# Substitutions in a nanobody against an NtrC family response regulator

The target is a DNA-binding NtrC family response regulator from Pseudoxanthomonas.

Target sequence: MEKVRRVLFVEDEPDIAEVVADALSSEGFEVCVAANGRDALELLHTGIPFDSVITDVSMPDGVSGIDVAHEAARLNPAAKIIVASGHQLGHLPQLPERFEFIPKPYRLMGLLNAIS

Starting nanobody, numbered sequentially along the chain: EVQLVESGGGVVQPGGSLRLSCVASRISVAGQPMAWYRQTPGNQRDWLATIIAGNIIGYADSVKGRFTVSRDNAKNTVYLQMNSLRPEDTALYYCRDLSRSYWGQGTLVTVSS

Structure prediction before any mutation:
Amino acid sequence: MEKVRRVLFVEDEPDIAEVVADALSSEGFEVCVAANGRDALELLHTGIPFDSVITDVSMPDGVSGIDVAHEAARLNPAAKIIVASGHQLGHLPQLPERFEFIPKPYRLMGLLNAIS
Amino acid sequence: EVQLVESGGGVVQPGGSLRLSCVASRISVAGQPMAWYRQTPGNQRDWLATIIAGNIIGYADSVKGRFTVSRDNAKNTVYLQMNSLRPEDTALYYCRDLSRSYWGQGTLVTVSS
Repeated sequence: MEKVRRVLFVEDEPDIAEVVADALSSEGFEVCVAANGRDALELLHTGIPFDSVITDVSMPDGVSGIDVAHEAARLNPAAKIIVASGHQLGHLPQLPERFEFIPKPYRLMGLLNAIS
Repeated sequence: EVQLVESGGGVVQPGGSLRLSCVASRISVAGQPMAWYRQTPGNQRDWLATIIAGNIIGYADSVKGRFTVSRDNAKNTVYLQMNSLRPEDTALYYCRDLSRSYWGQGTLVTVSS
């Protein structure tokens, strides 16, 4: 029996992505990193089941983290969805109540607690 | 420094087979989410196949039934077995470690008569 906790982590800053992916891996998660929204949507559509998605809102390729979050929720209604942003919620599209918002900059422990 | 090195590309006739290898160094492929992509000139890389923990595998529709991904943890290597090759499979093929988004440099496959 395996109980793999699989996370899609969407982050366009490579140094941040590496540090967070290392932390998630140390906690027993299987982490897949996407550097932008198009990469993230492609991974979601591979048929890989993700238990959690952590996504940055603003990404360079015009696919927002909000779009990624909605698609993840559509594909797995039970997935835990965490949205990270440096903007106040008032500048974001209306988020479904089930999505968890984390302000940037976030502490690693805060992120790990949110995904637990 | 982390490296993924693809090999096994070459020229093959339509209907032929090739096996590509991706040898990793400074990271382990064991239990890691690994993927194969390909790219034709002027286009984005296209996802082909992914192997994750527990050897759960997904394939793109364009290659399902013709391509098989596998790994050999003792050799720290991921393979892509390509059968029934077609001219449209001509591309540069890349191995990718999904856990940190590391990419290889690619190996060229040309399918032509």

All structures and outcomes here are computed predictions, not measurements.

## Round 1: Tyr102Met

If Tyr102Met is made, the binder is predicted to bind the target far worse. Tyr102, in the nanobody's CDR3 loop, only grazes Glu18 on a target helix, yet with methionine the model finds no reliable way to place the binder. So light a contact hardly explains the loss, though tyrosine's ring may help support the loop. The starting design remains the current lead.

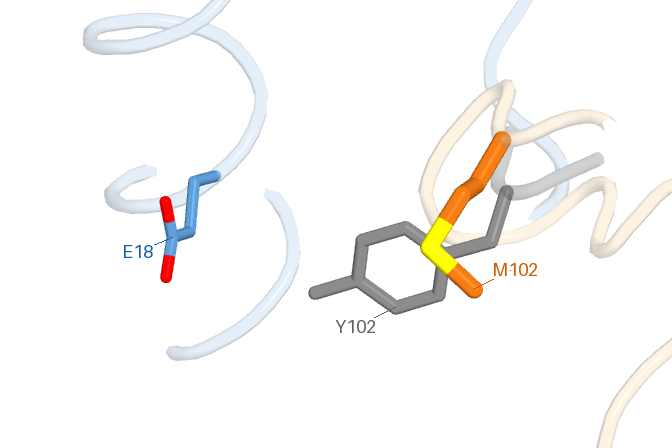
Tyr102Met beside target Glu18, with the old side chain in gray, the new one in orange and target residues in blue. The close-ups each come from a single predicted structure, whose polar contacts are dashed; the text follows the consensus of the predictions, so the two can differ.

## Round 2: Ser99Leu

According to the prediction, Ser99Leu makes the binder much worse at holding the target. Ser99 of CDR3 brushes the target's Ala21, Val31 and Val33, where a helix meets a strand. Those nonpolar neighbors might seem to suit leucine, but the variant has no convincing binding geometry. There may be too little room for a larger side chain.

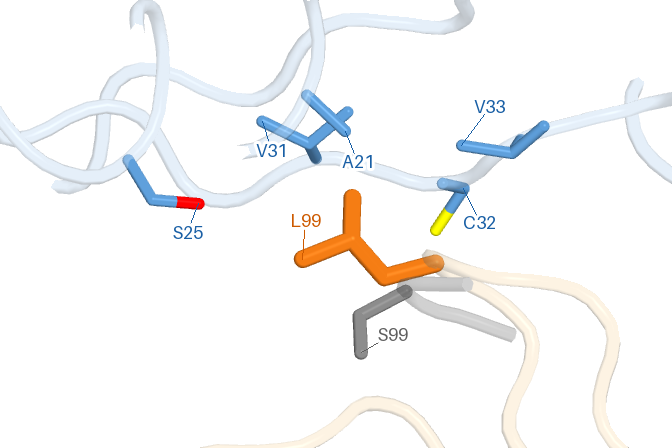
Ser99Leu overlaid on the earlier design's pose, with target Ala21, Ser25, Val31, Cys32 and Val33.

## Round 3: Leu98Ala

Given Leu98Ala, the variant is expected to fall far short of the current lead in binding the target. Leu98 of CDR3 rests against the target's Cys32 and Leu43, while its backbone hydrogen-bonds to that of target Val33. With alanine, the modelled complex becomes uncertain. A lone methyl group probably leaves this hydrophobic patch unfilled.

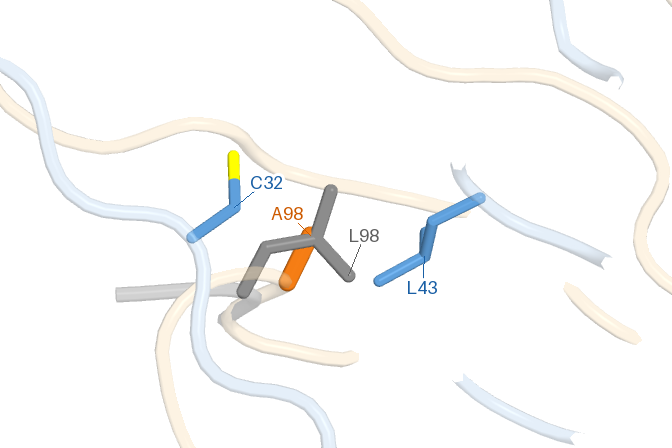
Leu98Ala overlaid on the earlier design's pose, with target Cys32 and Leu43.

## Round 4: Pro33Arg

The predicted binding outlook for Pro33Arg is strongly negative. Pro33, in CDR1, lies against Glu30 and Cys32 on a target strand. Arginine could in principle pair with the glutamate, but no dependable arrangement emerges. A compact, rigid ring probably fits this surface better than a long, flexible side chain.

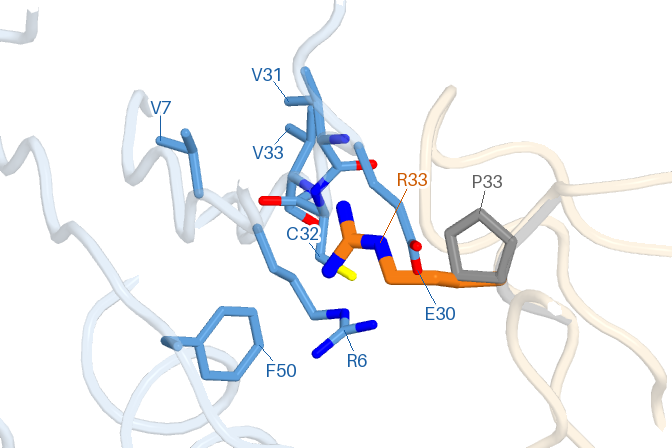
Pro33Arg overlaid on the earlier design's pose, with target residues including Arg6, Glu30 and Cys32.

## Round 5: Arg100Ser

If Arg100Ser is made, the binder is expected to bind the target much more weakly. Arg100 of CDR3 lies along the target's helical Glu18, Ala21 and Asp22, forming a salt bridge with Asp22. The serine variant cannot be placed with confidence. Serine has neither the reach nor the positive charge that suit this acidic face, which likely explains the loss.

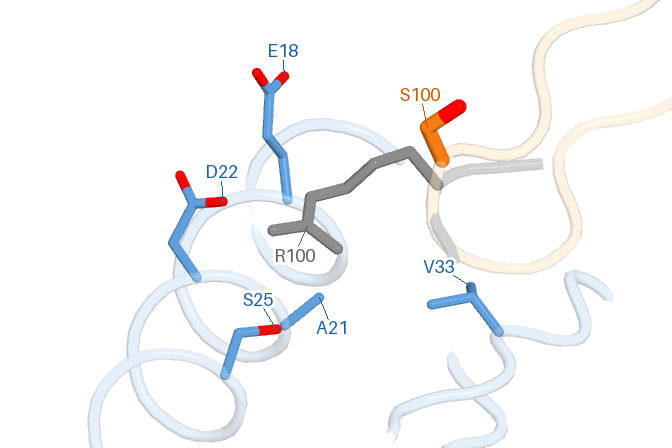
Arg100Ser overlaid on the earlier design's pose, with target residues including Glu18, Ala21 and Asp22.

## Round 6: Ser99Tyr

According to the prediction, Ser99Tyr greatly weakens the binder's hold on the target. Serine's light contacts with target Ala21, Val31 and Val33 give way to an unresolved binding mode. Tyrosine keeps a hydroxyl but mounts it on a bulky ring, so the result again points to limited space.

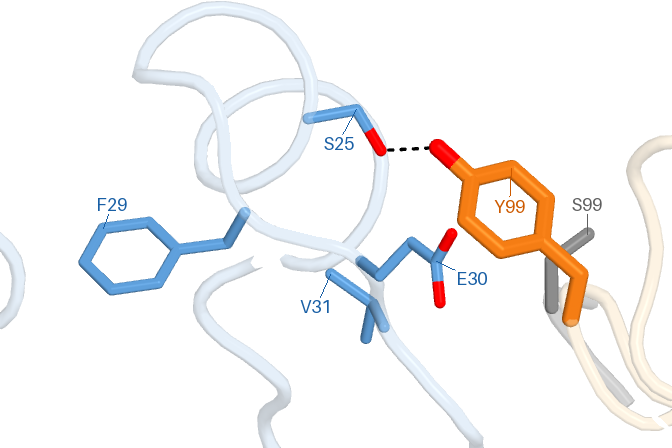
Ser99Tyr with target Ser25, Phe29, Glu30 and Val31.

## Round 7: Ser99Met

Given Ser99Met, the variant is expected to fall short of the current lead in binding the target. The decline is milder than with leucine or tyrosine, perhaps because an unbranched chain bends more easily around its neighbors. Even so, no trustworthy interface replaces the one in which serine skims the target's helix and strand.

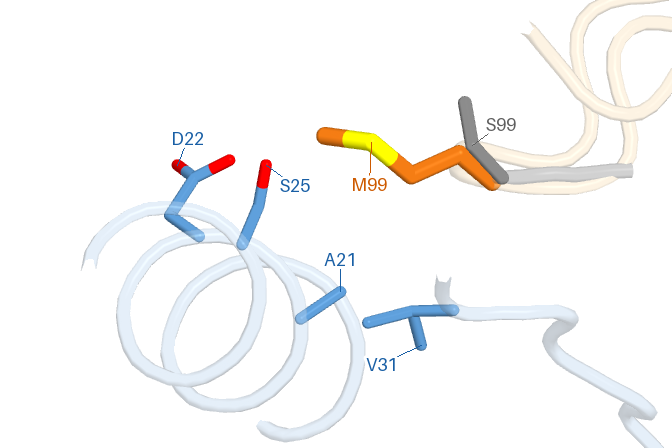
Ser99Met with target Ala21, Asp22, Ser25 and Val31.

## Round 8: Tyr102Val

The predicted binding outlook for Tyr102Val is negative, though less so than for methionine. Tyrosine's faint contact with target Glu18 again gives way to an uncertain complex. Both replacements lack the ring and the hydroxyl, so either feature could matter. After these rounds, the starting design is still the current lead.

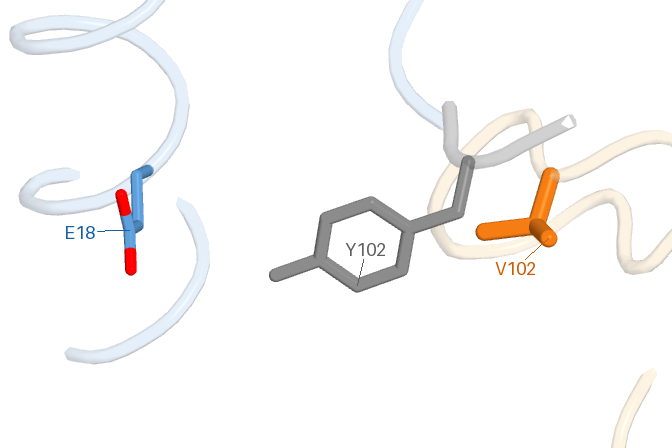
Tyr102Val beside target Glu18.

## Round 9: Ala53Ser

If Ala53Ser is made, the binder is predicted to bind the target better. Ala53, in CDR2, makes only glancing contact with the target's Val4, Arg6 and Glu30. Serine hydrogen-bonds to both Arg6 and Glu30, as suits a small hydroxyl group that can donate and accept.

Elsewhere, binder Gln44 now rests against target Arg38, and binder Arg100 gains a hydrogen bond to target Ser25, so the benefit may not be entirely local. This variant becomes the current lead.

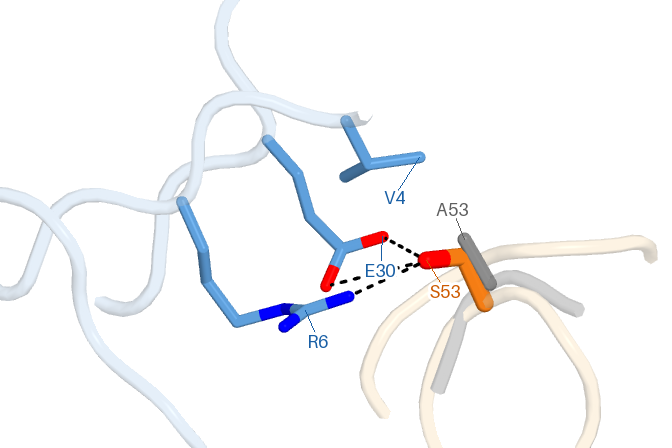
Ala53Ser with target Val4, Arg6 and Glu30.

## Round 10: Pro33Ile

According to the prediction, Pro33Ile makes the binder far worse at holding the target. In the current lead, Pro33 sits against target Cys32, whereas the isoleucine variant has no well-supported placement. Hydrophobicity alone appears insufficient, and proline's shape or its restraint of the CDR1 backbone may be what counts.

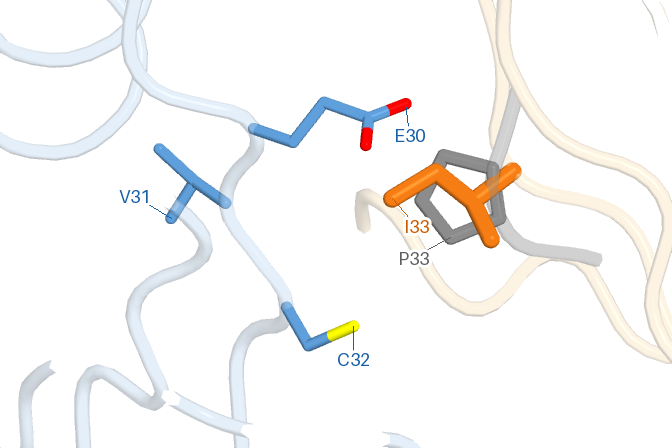
Pro33Ile with target Glu30, Val31 and Cys32.

## Round 11: Ile56Thr

Given Ile56Thr, the variant is expected to roughly equal the current lead in binding the target. Ile56 of CDR2 just reaches target Arg6, and threonine makes no lasting contact. This peripheral position seems to contribute little, so a smaller, more polar residue is tolerated. The substitution is not carried forward.

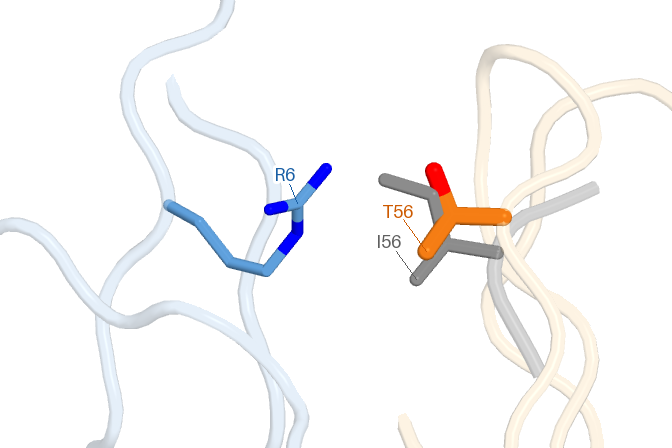
Ile56Thr near target Arg6.

## Round 12: Ile52Glu

The predicted binding outlook for Ile52Glu is very poor. Ile52 of CDR2 nestles against the target's Arg6 and the loop residue Ile48. Although glutamate might be expected to attract Arg6, the model cannot settle on a complex. Trading nonpolar packing for a charge beside Ile48 probably costs more than any attraction repays.

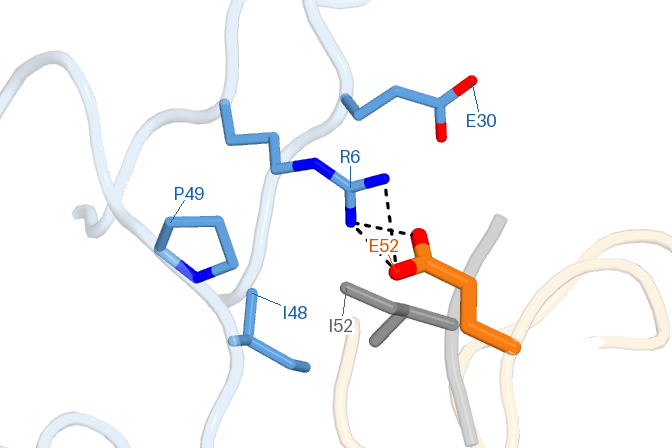
Ile52Glu with target Arg6, Glu30, Ile48 and Pro49.

## Round 13: Arg96Tyr

If Arg96Tyr is made, the binder is predicted to bind the target far worse. Arg96 of CDR3 links two parts of the target, hydrogen-bonding to the backbone of Val33 and forming a salt bridge with Asp39 on a helix. Tyrosine yields no credible binding mode, presumably because a neutral ring with one hydroxyl cannot do both jobs.

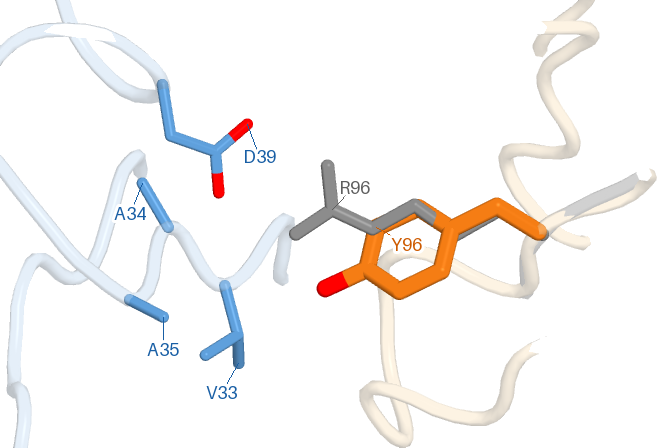
Arg96Tyr overlaid on the earlier design's pose, with target Val33, Ala34, Ala35 and Asp39.

## Round 14: Ser101Asn

According to the prediction, Ser101Asn makes the binder better at holding the target. Ser101 of CDR3 scarcely reaches target Val33, while asparagine settles against it. No new hydrogen bond appears, so the gain plausibly comes from a slightly longer side chain closing a gap. The current lead now carries Ala53Ser+Ser101Asn.

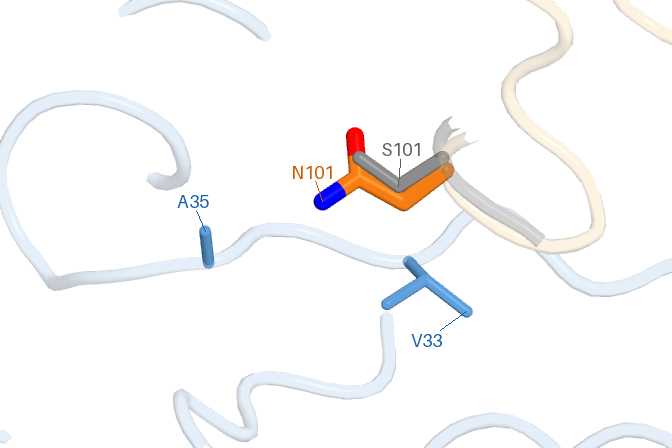
Ser101Asn with target Val33 and Ala35.

## Round 15: Pro33Ile

Given Pro33Ile, this time alongside Asn101, the variant is expected to fall short of the current lead in binding the target. The loss is smaller than in round 10, and the interface can be interpreted. Proline contacts target Cys32, while isoleucine contacts both Glu30 and Cys32.

Binder Ser99 also gains a hydrogen bond to the backbone of target Val31, but binder Arg100 loses its bond to target Ser25. The exchange suggests a shift in how the nanobody sits, and shows that added contacts need not improve a design. Proline stays.

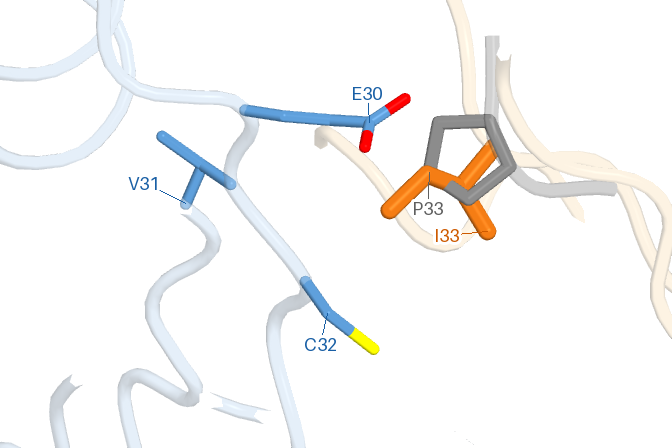
Pro33Ile with target Glu30, Val31 and Cys32.

## Round 16: Gln32Arg

The predicted binding outlook for Gln32Arg is positive. Neither glutamine nor arginine at this CDR1 position touches the target consistently, so contacts do not explain the gain. Longer-range attraction to the acidic target, or an effect on loop shape, is possible. The current lead becomes Gln32Arg+Ala53Ser+Ser101Asn.

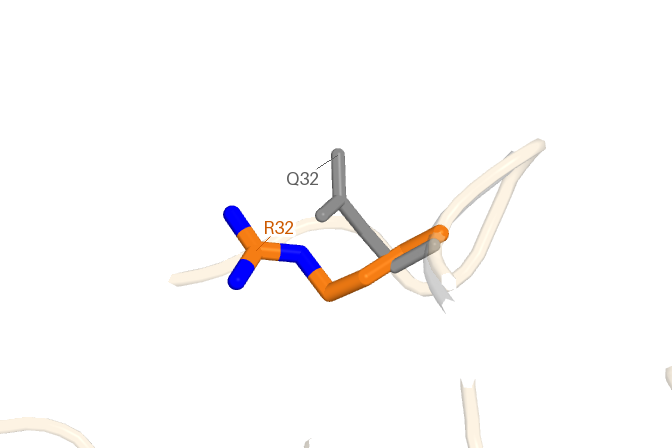
Gln32Arg, with no target residue close enough to be drawn.

## Round 17: Ser99Asp

If Ser99Asp is made, the binder is expected to bind the target much worse. Serine still lightly touches target Ala21, Val31 and Val33, and aspartate leaves the complex poorly defined. Like every replacement tried here, it is larger than serine, and bringing a charge into these nonpolar surroundings may add to the cost.

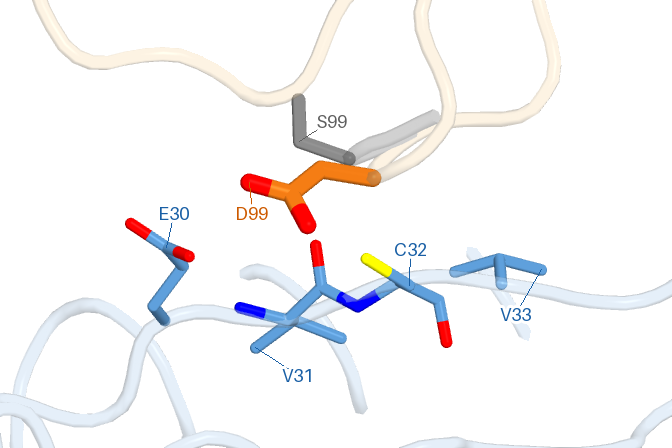
Ser99Asp overlaid on the earlier design's pose, with target Glu30, Val31, Cys32 and Val33.

## Round 18: Pro33Lys

According to the prediction, Pro33Lys sharply loosens the binder's hold on the target. Proline lies against target Glu30 and Cys32 in the current lead, but lysine gives no reliable model of the complex. Positive charge is favored next door at position 32, yet here it apparently cannot make up for losing proline's fit.

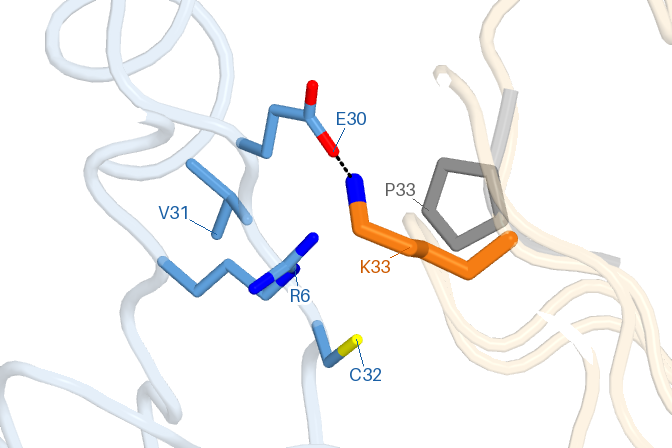
Pro33Lys with target Arg6, Glu30, Val31 and Cys32.

## Round 19: Leu98Asn

Given Leu98Asn, the variant is expected to fall far short of the current lead in binding the target. Asparagine preserves the backbone hydrogen bond with target Val33 but loses leucine's packing against Cys32 and Leu43. The binder's framework residue Trp47 also loses its backbone hydrogen bond to target Glu42. Together with Leu98Ala, this suggests that the site needs a sizable hydrophobic side chain as well as backbone pairing. Leucine stays.

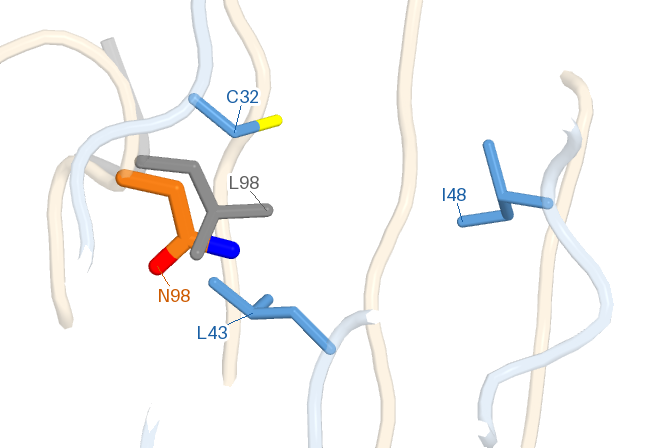
Leu98Asn with target Cys32, Leu43 and Ile48.

## The final design

The best design overall carries Gln32Arg+Ala53Ser+Ser101Asn. Its interface is modelled with confidence, and it is predicted to bind far better than the starting nanobody.

Final sequence: EVQLVESGGGVVQPGGSLRLSCVASRISVAGRPMAWYRQTPGNQRDWLATIISGNIIGYADSVKGRFTVSRDNAKNTVYLQMNSLRPEDTALYYCRDLSRNYWGQGTLVTVSS

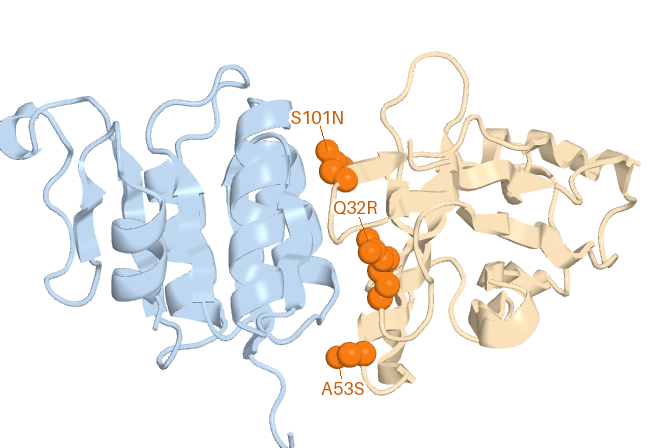
The whole final complex, with the target in pale blue, the binder in pale orange and the side chains that differ from the start as orange spheres.

## What this target wants from a binder

The predictions favor a binder centered on the target strand that includes Glu30, Cys32 and Val33. Binder position 98 needs a hydrophobic side chain such as leucine to cover target Cys32 and Leu43, while its backbone pairs with Val33. Proline is preferred at binder position 33, against target Glu30 and Cys32, and isoleucine suits position 52, against target Arg6 and Ile48. Binder Thr50 also rests on Ile48, and binder Trp47 on target Glu42 and Thr46, though neither was varied.

Around this core, the models favor well-placed charged and polar groups. Binder Arg96 pairs with target Asp39, and binder Arg100 with target Asp22 and Ser25. Serine at binder position 53 bridges target Arg6 and Glu30, and asparagine at 101 fits against target Val33. Tyrosine is worth keeping at 102, where it hydrogen-bonds to target Glu18 in the final model. Arginine at binder position 32 helps without a steady contact, while position 56 tolerates threonine.

The predictions argue against enlarging the binder's Ser99, shrinking Leu98 or making it polar, replacing Pro33 or Tyr102, and removing Arg96 or Arg100. They also disfavor putting a charge at binder position 33 or 52, even with an opposite charge nearby on the target.